The target was a bacterial NADP-dependent oxidoreductase domain-containing protein, possibly just one domain of it. Its site spanned several strands, with neighboring loops and helices.

Target sequence: MRAVLFKNGRRVCPIGQGTYLMGRRRSEEVRALRRGVELGMEVIDTAEMYGTEDLVGEAVRGCRERAFLVSKVLPENADYAGTKRACEGSLRRLGTDYIDLYLLHWKGSFPISETVRAMAELKREERSMWRKISAALMWS

Starting minibinder, 68 residues: GLDIELMPPVVIQVGDQRFVHQQVFVRYPGEKEPPLVVVALYEYDEYNPDDVKRNADEKTAELLRALA

Structure prediction before any mutation:
């Protein structure tokens, strides 16, 4: 039974897998992420900043639909055009045509409205182009 | 036992829903290795907005115990 319901009807386990600081034991880390998805820990949390998106892409190859991928744009990249470019970069490194939840990593100097506008456009393209991207803000 | 460190939680907005996103660092005592990172992601309960950090820490800890 899943504890979290997103508006698009997706349900996931609220405890998932982080990838911050992964990369030192790539083969083990890939297997662990895949095993976690198989066991129902579907959320995999990455970011352009972590350098782990390619590792995550390898882990979910062949089971992408079972995973709930979270990635994040750096605030220094997060004006309108920058957010779109960052998302395309993340999609390329992940090897997929959609990210389940796409976040601003933290508040920077660009107006948040530019980031949100870009994310809304990315979400619209997802509906017409098979991708799912949700706009979100992160702050501490 | 394991060292569990709850990082500061954040509240994220997804459309008309709000969620808590919180990283948890897990280490064996004395280990030099980077921590294992677990993430909690669950819907934010707005009934107690003034206590966001405490409520998130308590809920995340409860979820972690339920998995053990």
């Amino acid at each position: 039974m899943r504890a979290v319901l997103f508006k698009n009807g997706r349900r996931v386990c609220p405890i998932g897998q982080g990838t911050y600081l992964m990369g030192r034991r790539r083969s083990e880390e890939v297997r662990a992420l895949r095993r976690g998805v198989e066991l129902g820990m579907e959320v995999i949390d990455t970011a352009e900043m972590y350098g782990t998106e390619d590792l995550v892409g390898e882990a979910v190859r062949g089971c992408r639909e079972r995973a709930f991928l979270v990635s994040k744009v750096l605030p220094e990249n997060a004006d309108y055009a920058g957010t779109k470019r960052a998302c395309e970069g993340s999609l390329r490194r992940l090897g997929t045509d959609y990210i389940d939840l796409y976040l601003l990593h933290w508040k920077g100097s660009f107006p948040i409205s530019e980031t949100v506008r870009a994310m809304a456009e990315l979400k619209r393209e997802e509906r017409s182009m098979w991708r799912k991207i949700s706009a979100a803000l992160m702050w501490s | 036992g394991l060292d569990i460190e709850l990082m500061p939680p954040v509240v994220i907005q997804v459309g008309d829903q709000r969620f808590v996103h919180q990283q948890v660092f897990v280490r064996y005592p004395g280990e030099k290795e980077p921590p294992l990172v677990v993430v909690a992601l669950y819907e934010y309960d707005e009934y107690n907005p003034d206590d966001v950090k405490r409520n998130a820490d308590e809920k995340t800890a409860e979820l972690l115990r339920a998995l053990a």

All structures were computed, and whether a swap helped or hurt binding was a prediction that no measurement confirmed. Each candidate was built on the running best and compared with it. Swaps always refer to the binder.

The first candidate changed phenylalanine 19 to leucine, glutamate 46 to aspartate and asparagine 55 to aspartate. Strand residue Phe19 had rested on target Val4 and Phe6, while the others lacked steady contacts. The combination was expected to help and became the running best. Leu19 kept only Phe6 and neither aspartate gained a steady partner, leaving the improvement unexplained.

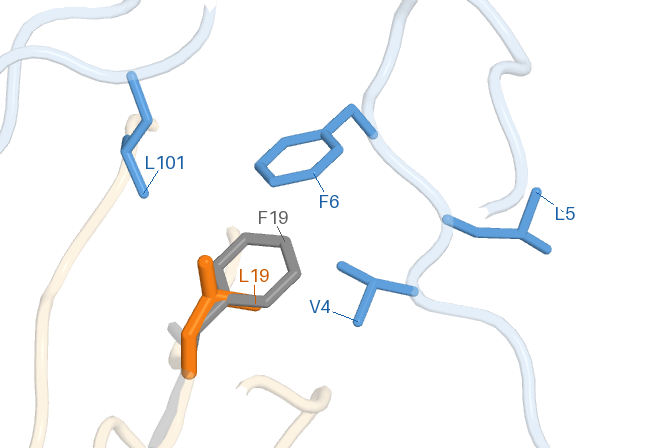
Phenylalanine 19 to leucine near target Val4, Leu5, Phe6 and Leu101, with the old side chain gray, the new orange and target residues blue. These views use one predicted model apiece and draw its polar contacts as dashes; only those that persist from model to model count as bonds in the text.

Next, leucine 19 to phenylalanine, against target Phe6, accompanied glutamate 31 to alanine, in a loop without steady contact. No change was expected, and the running best stayed. Phe19 regained target Val4, suggesting that leucine had not driven the earlier gain.

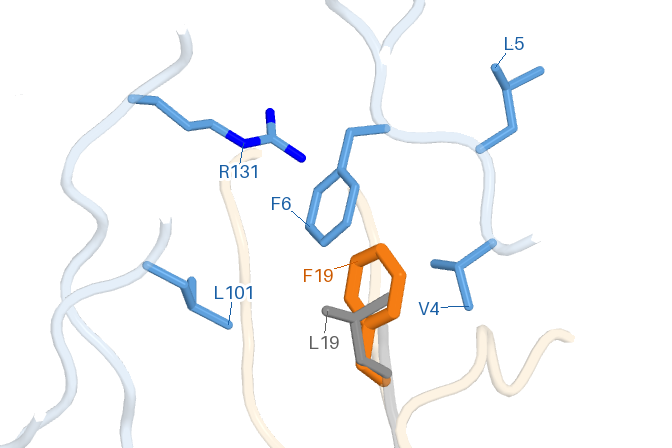
Leucine 19 to phenylalanine near target Val4, Leu5, Phe6, Leu101 and Arg131.

Glutamine 13 to glutamate and valine 38 to alanine altered strand residues that grazed target Ala135 to Leu137 and Ile15, Gly16 and Gly18, respectively. The pair was expected to make little difference and was dropped. Both replacements remained marginal, so these side chains probably contributed little.

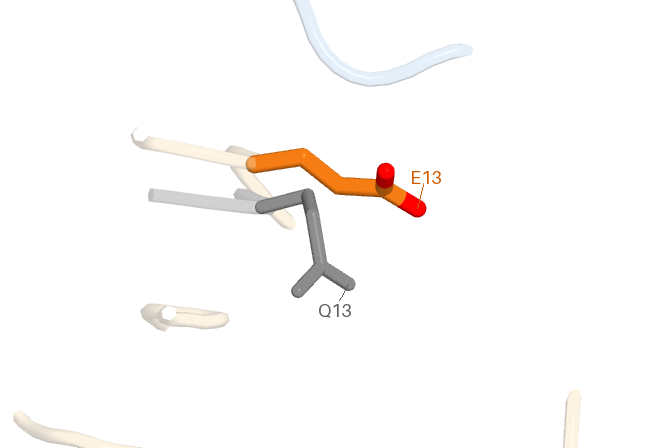
Glutamine 13 to glutamate, with no target residue close enough to draw.

Valine 11 to isoleucine came with valine 38 to leucine. Val11 had formed a backbone hydrogen bond with target Trp139, and Val38 had only brushed the target. Predicted binding held level, so neither was kept. Ile11 lost the bond while Leu38 settled against target Ile15, possibly offsetting it.

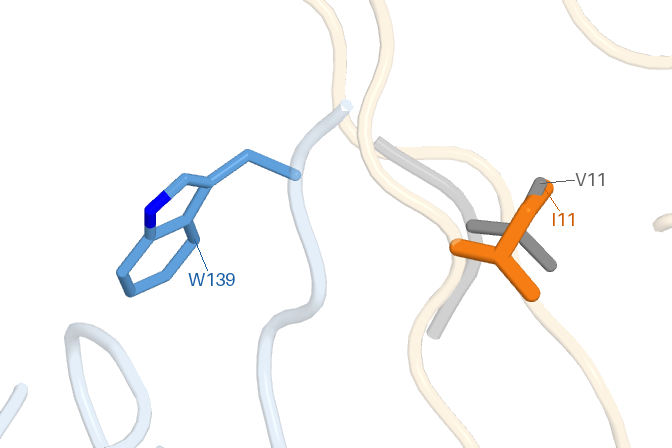
Valine 11 to isoleucine beside target Trp139.

Another candidate combined isoleucine 12 to tyrosine with valine 39 to isoleucine. Ile12 had lain against target Leu103, Ala136 and Met138, and Val39 had touched target Asp45 while bonding backbone to backbone with Gly16. They were expected neither to help nor to hurt, and were discarded. Tyr12 retained only Leu103, whereas Ile39 kept its contacts and added target Gly18, perhaps an even trade.

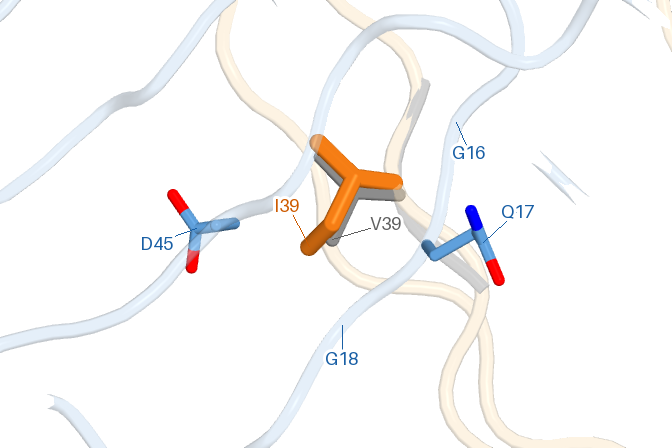
Valine 39 to isoleucine near target Gly16, Gln17, Gly18 and Asp45.

Arginine 27 to tyrosine, in a strand, and alanine 56 to valine, in the helix, replaced residues without steady target contacts. Together they were expected to help, giving a new running best. Tyr27 remained unengaged, but Val56 met target Ile15, and the binder shifted, bringing its Tyr42 onto target Pro14 and Ile15. Better hydrophobic packing was a plausible cause, though neither swap was tested alone.

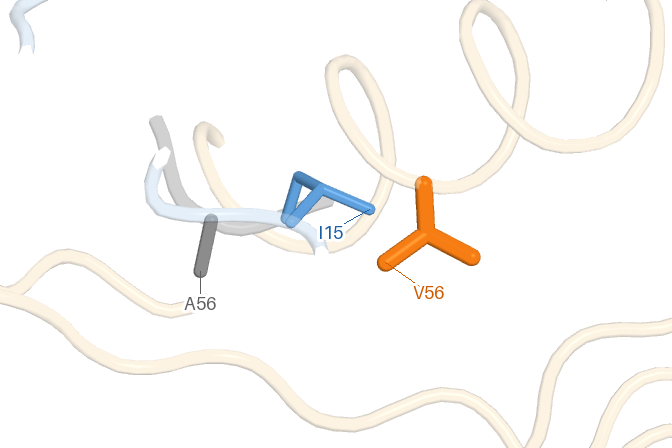
Alanine 56 to valine beside target Ile15, with the old binder laid onto the new pose.

The helix then received valine 56 to isoleucine, glutamate 62 to alanine and alanine 66 to glutamate. The old residues had, respectively, touched target Ile15, skimmed Leu39 and rested on Arg35. This set was expected to hurt and was rejected. Ile56 held Ile15, Ala62 stayed marginal and Glu66 added a salt bridge to Arg35. That bridge may not have repaid losses elsewhere, including binder Val10 against target Trp139.

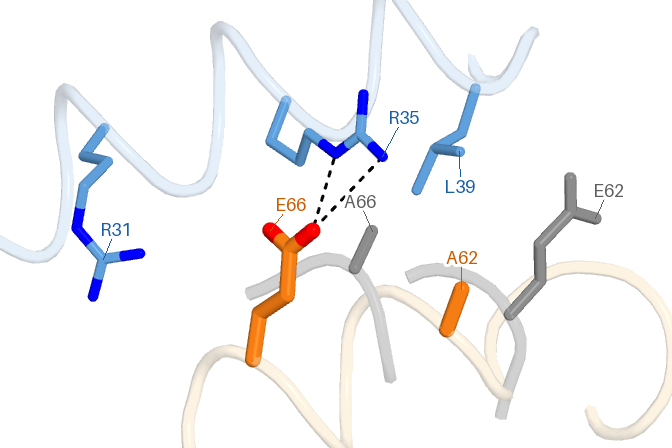
Alanine 66 to glutamate and glutamate 62 to alanine near target Arg31, Arg35 and Leu39, with the old binder laid onto the new pose.

Valine 10 to isoleucine was paired with leucine 63 to alanine. Strand residue Val10 had contacted target Met138 and Trp139, and helical Leu63 had leaned on target Arg35, Leu39 and Met41. The swaps were expected to hurt, so the running best stood. Ile10 kept only Met138, Ala63 scarcely reached Leu39, and binder Ala66 and Leu67 lost their contacts. Alanine was probably too short to seat the helix, although Ile10 may have contributed.

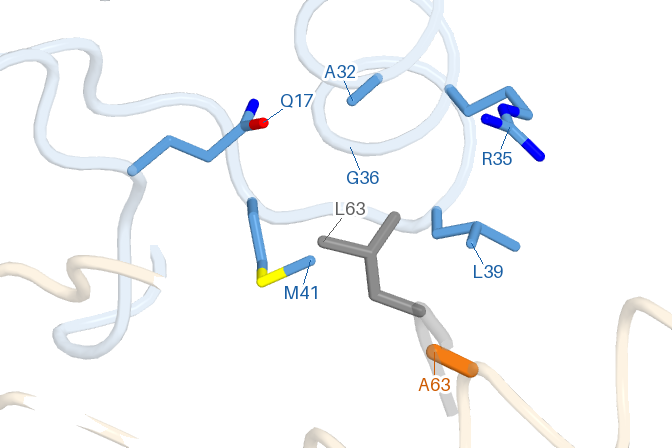
Leucine 63 to alanine near target Gln17, Ala32, Arg35, Gly36, Leu39 and Met41.

Glutamine 23 to methionine replaced a strand residue hydrogen-bonded to target Tyr50, alongside lysine 32 to proline in an unengaged loop. With no change expected, neither was adopted. Met23 lay against target Tyr20 instead, so nonpolar contact apparently could substitute for the bond.

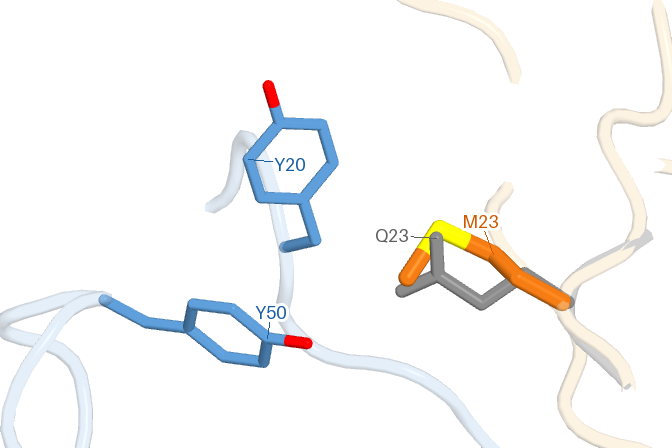
Glutamine 23 to methionine near target Tyr20 and Tyr50.

Proline 34 to methionine, leucine 41 to alanine and alanine 66 to arginine came together. Loop residue Pro34 had grazed target Leu21 and Arg24, strand residue Leu41 had bonded to the backbone of target Pro14, and Ala66 had touched target Arg35. The candidate was expected to hurt greatly and was dropped. Met34 remained peripheral, Ala41 kept the bond, and Arg66 contacted target Leu39 instead. Repulsion from Arg35 or lost hydrophobic bulk at 41 might have been responsible, but the contacts did not settle it.

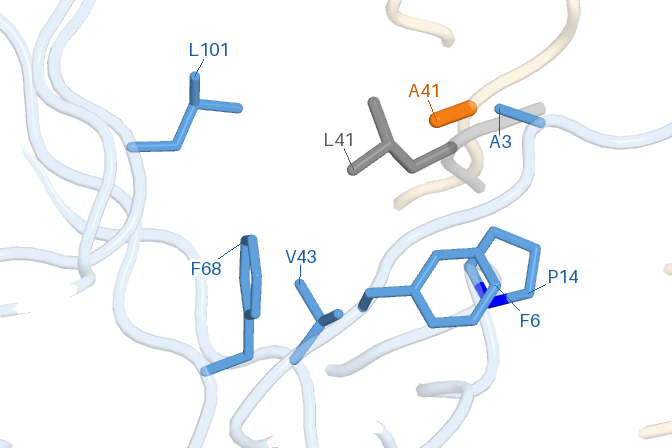
Leucine 41 to alanine near target Ala3, Phe6, Pro14, Val43, Phe68 and Leu101.

Valine 10 to leucine and valine 11 to glycine altered the residues holding target Met138 and Trp139. They came with aspartate 46 to serine, at a loop position by then salt-bridged to target Arg2. These were expected to hurt badly, and none was retained. Leu10 made only glancing contact, Gly11 had no steady partner, Ser46 touched Arg2 without the bridge, and the binder shifted. Valine favors strands whereas glycine is flexible, so the strand pairing probably loosened.

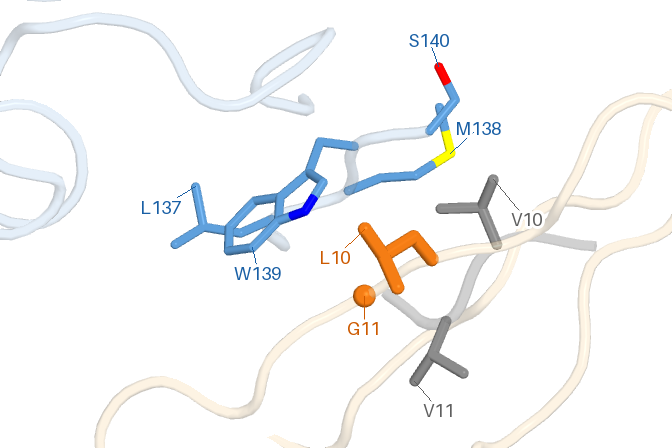
Valine 10 to leucine and valine 11 to glycine near target Leu137, Met138, Trp139 and Ser140.

Valine 11 to histidine joined alanine 66 to arginine and leucine 67 to proline. Val11 had paired with target Trp139, Ala66 had touched target Arg35, and Leu67 had covered target Ala32 and Arg35. The set was expected to hurt severely and was discarded. His11 lost the backbone bond, Arg66 and Pro67 lacked steady contacts, and the pose moved. Proline disrupts helices, so strand and helix may both have suffered.

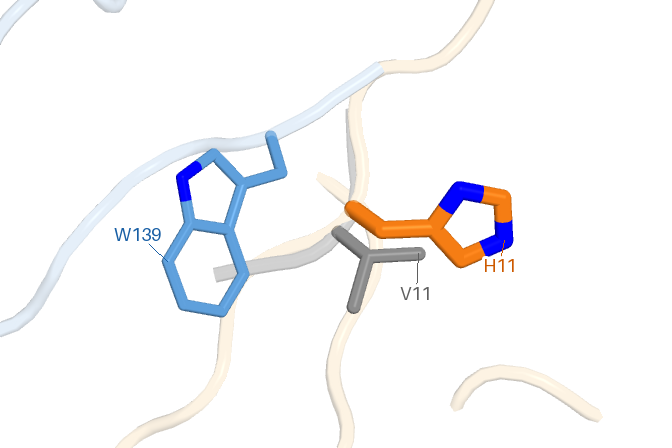
Valine 11 to histidine beside target Trp139.

Phenylalanine 25 to leucine replaced a strand residue lying on target Tyr20, while leucine 67 to lysine replaced the one on target Ala32 and Arg35. The pair was expected to hurt, leaving the running best unchanged. Neither replacement held a steady contact, and binder Leu63 and Ala66 left Arg35. Lost aromatic packing and positive charge near Arg35 were both plausible causes.

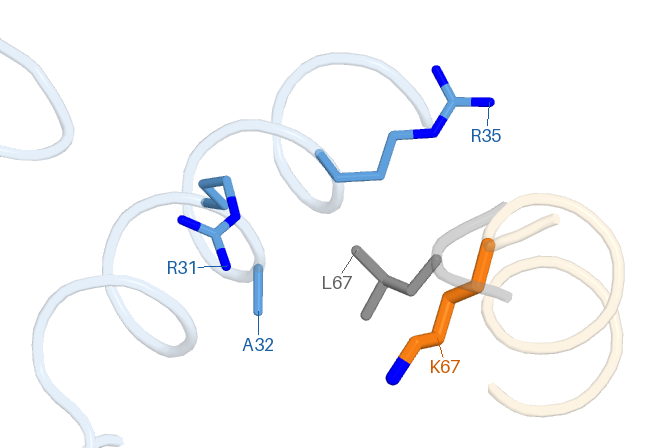
Leucine 67 to lysine near target Arg31, Ala32 and Arg35.

Leucine 19 to lysine, on target Phe6, was combined with valine 39 to alanine, at target Gly16 and Asp45. Little change was expected, and neither was kept. Lys19 lay along target Val4 and Phe6 and hydrogen-bonded to the Leu5 backbone, its long chain apparently replacing leucine adequately. Ala39 preserved both contacts, though binder Val56 left target Ile15.

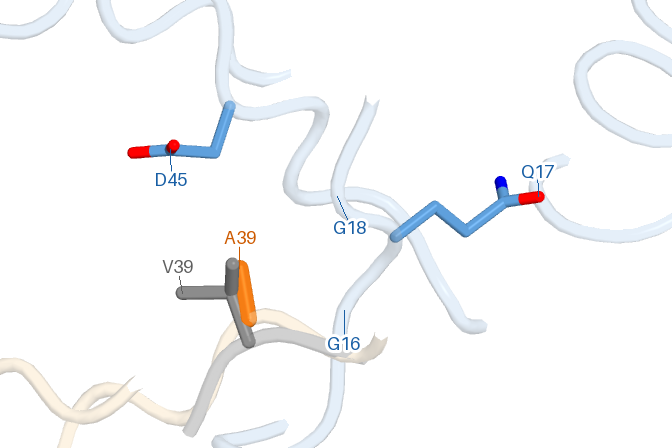
Valine 39 to alanine near target Gly16, Gln17, Gly18 and Asp45.

Leucine 19 to phenylalanine, again at target Phe6, returned with glutamate 43 to tyrosine, whose strand position had skimmed target Val4 and Leu5. The predicted effect was neutral, so the running best remained. Both rings reached Val4, and Tyr43 bonded to the Leu5 backbone. Extra contact here seemed to add little.

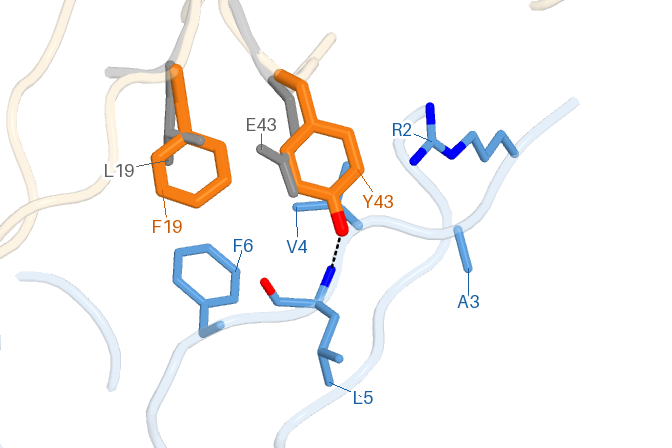
Glutamate 43 to tyrosine and leucine 19 to phenylalanine near target Arg2, Ala3, Val4, Leu5 and Phe6.

Aspartate 16 to alanine, valine 39 to asparagine and tyrosine 42 to leucine followed. Loop residue Asp16 had formed a salt bridge with target Lys7, Val39 had met target Gly16 and Asp45, and Tyr42 had covered target Pro14 and Ile15. They were expected to leave binding about the same and were not adopted. The bridge vanished and Leu42 made only faint contact, but Asn39 kept the backbone bond. New packing on target Met1 and Leu101 may have compensated.

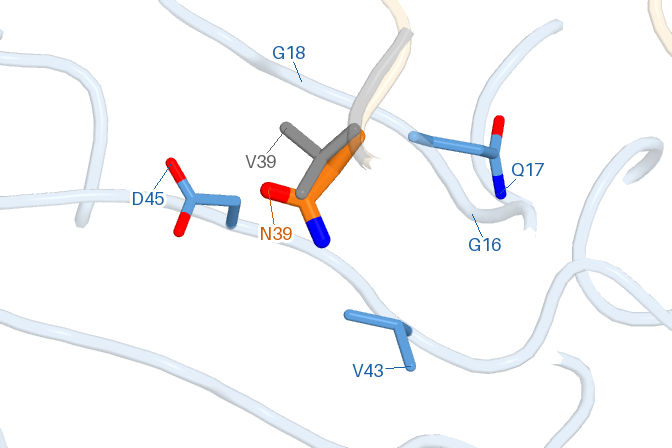
Valine 39 to asparagine near target Gly16, Gln17, Gly18, Val43 and Asp45.

Glutamate 33 to arginine, in a loop without steady contact, accompanied leucine 63 to glutamate, against target Arg35, Leu39 and Met41. This candidate was expected to hurt and was rejected. Arg33 found no partner, Glu63 kept only Leu39, and binder Leu67 left target Ala32. Like alanine, glutamate probably suited this largely hydrophobic patch poorly.

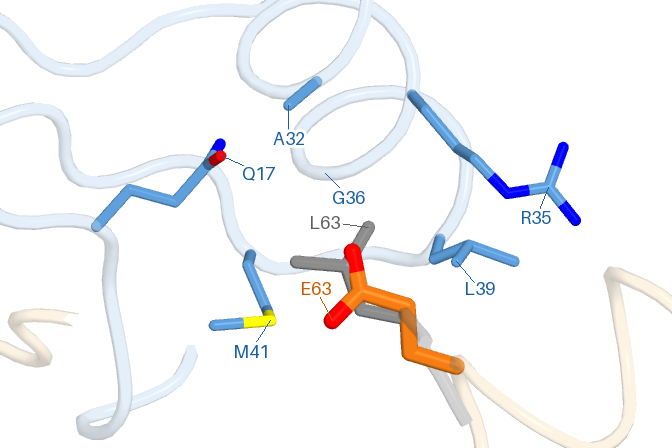
Leucine 63 to glutamate near target Gln17, Ala32, Arg35, Gly36, Leu39 and Met41.

The best design overall was the sixth candidate, carrying Leu19, Tyr27, Asp46, Asp55 and Val56. It was expected to bind far better than the start, with a confidently modelled interface.

Final sequence: GLDIELMPPVVIQVGDQRLVHQQVFVYYPGEKEPPLVVVALYEYDDYNPDDVKRDVDEKTAELLRALA

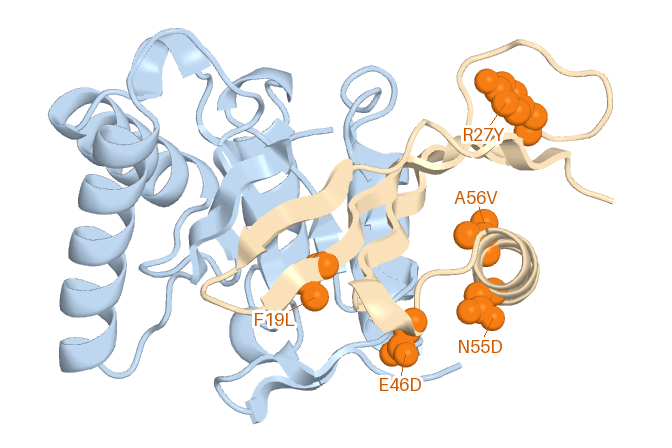
The final complex, with the target pale blue, the binder pale orange and side chains differing from the start as orange spheres.

The predictions favored a binder that paired backbones with target Pro14, Gly16, Gly18, Leu137 and Trp139. They favored strand-forming, beta-branched side chains at binder positions 10 and 11, preferably valine, and leucines at 63 and 67 against the target helix around Arg35 and Leu39. Small Ala66, hydrophobic Leu41, Val56 near target Ile15, aromatic Phe25 on target Tyr20 and acidic Asp46 near target Arg2 also looked worth keeping. Binder positions 19, 38 and 39 tolerated varied side chains.

The predictions disfavored glycine or histidine at binder position 11, alanine at 41, small or acidic residues at 63, charge at 66, and lysine or proline at 67. Because every candidate combined swaps, each of these single-position preferences remained an inference.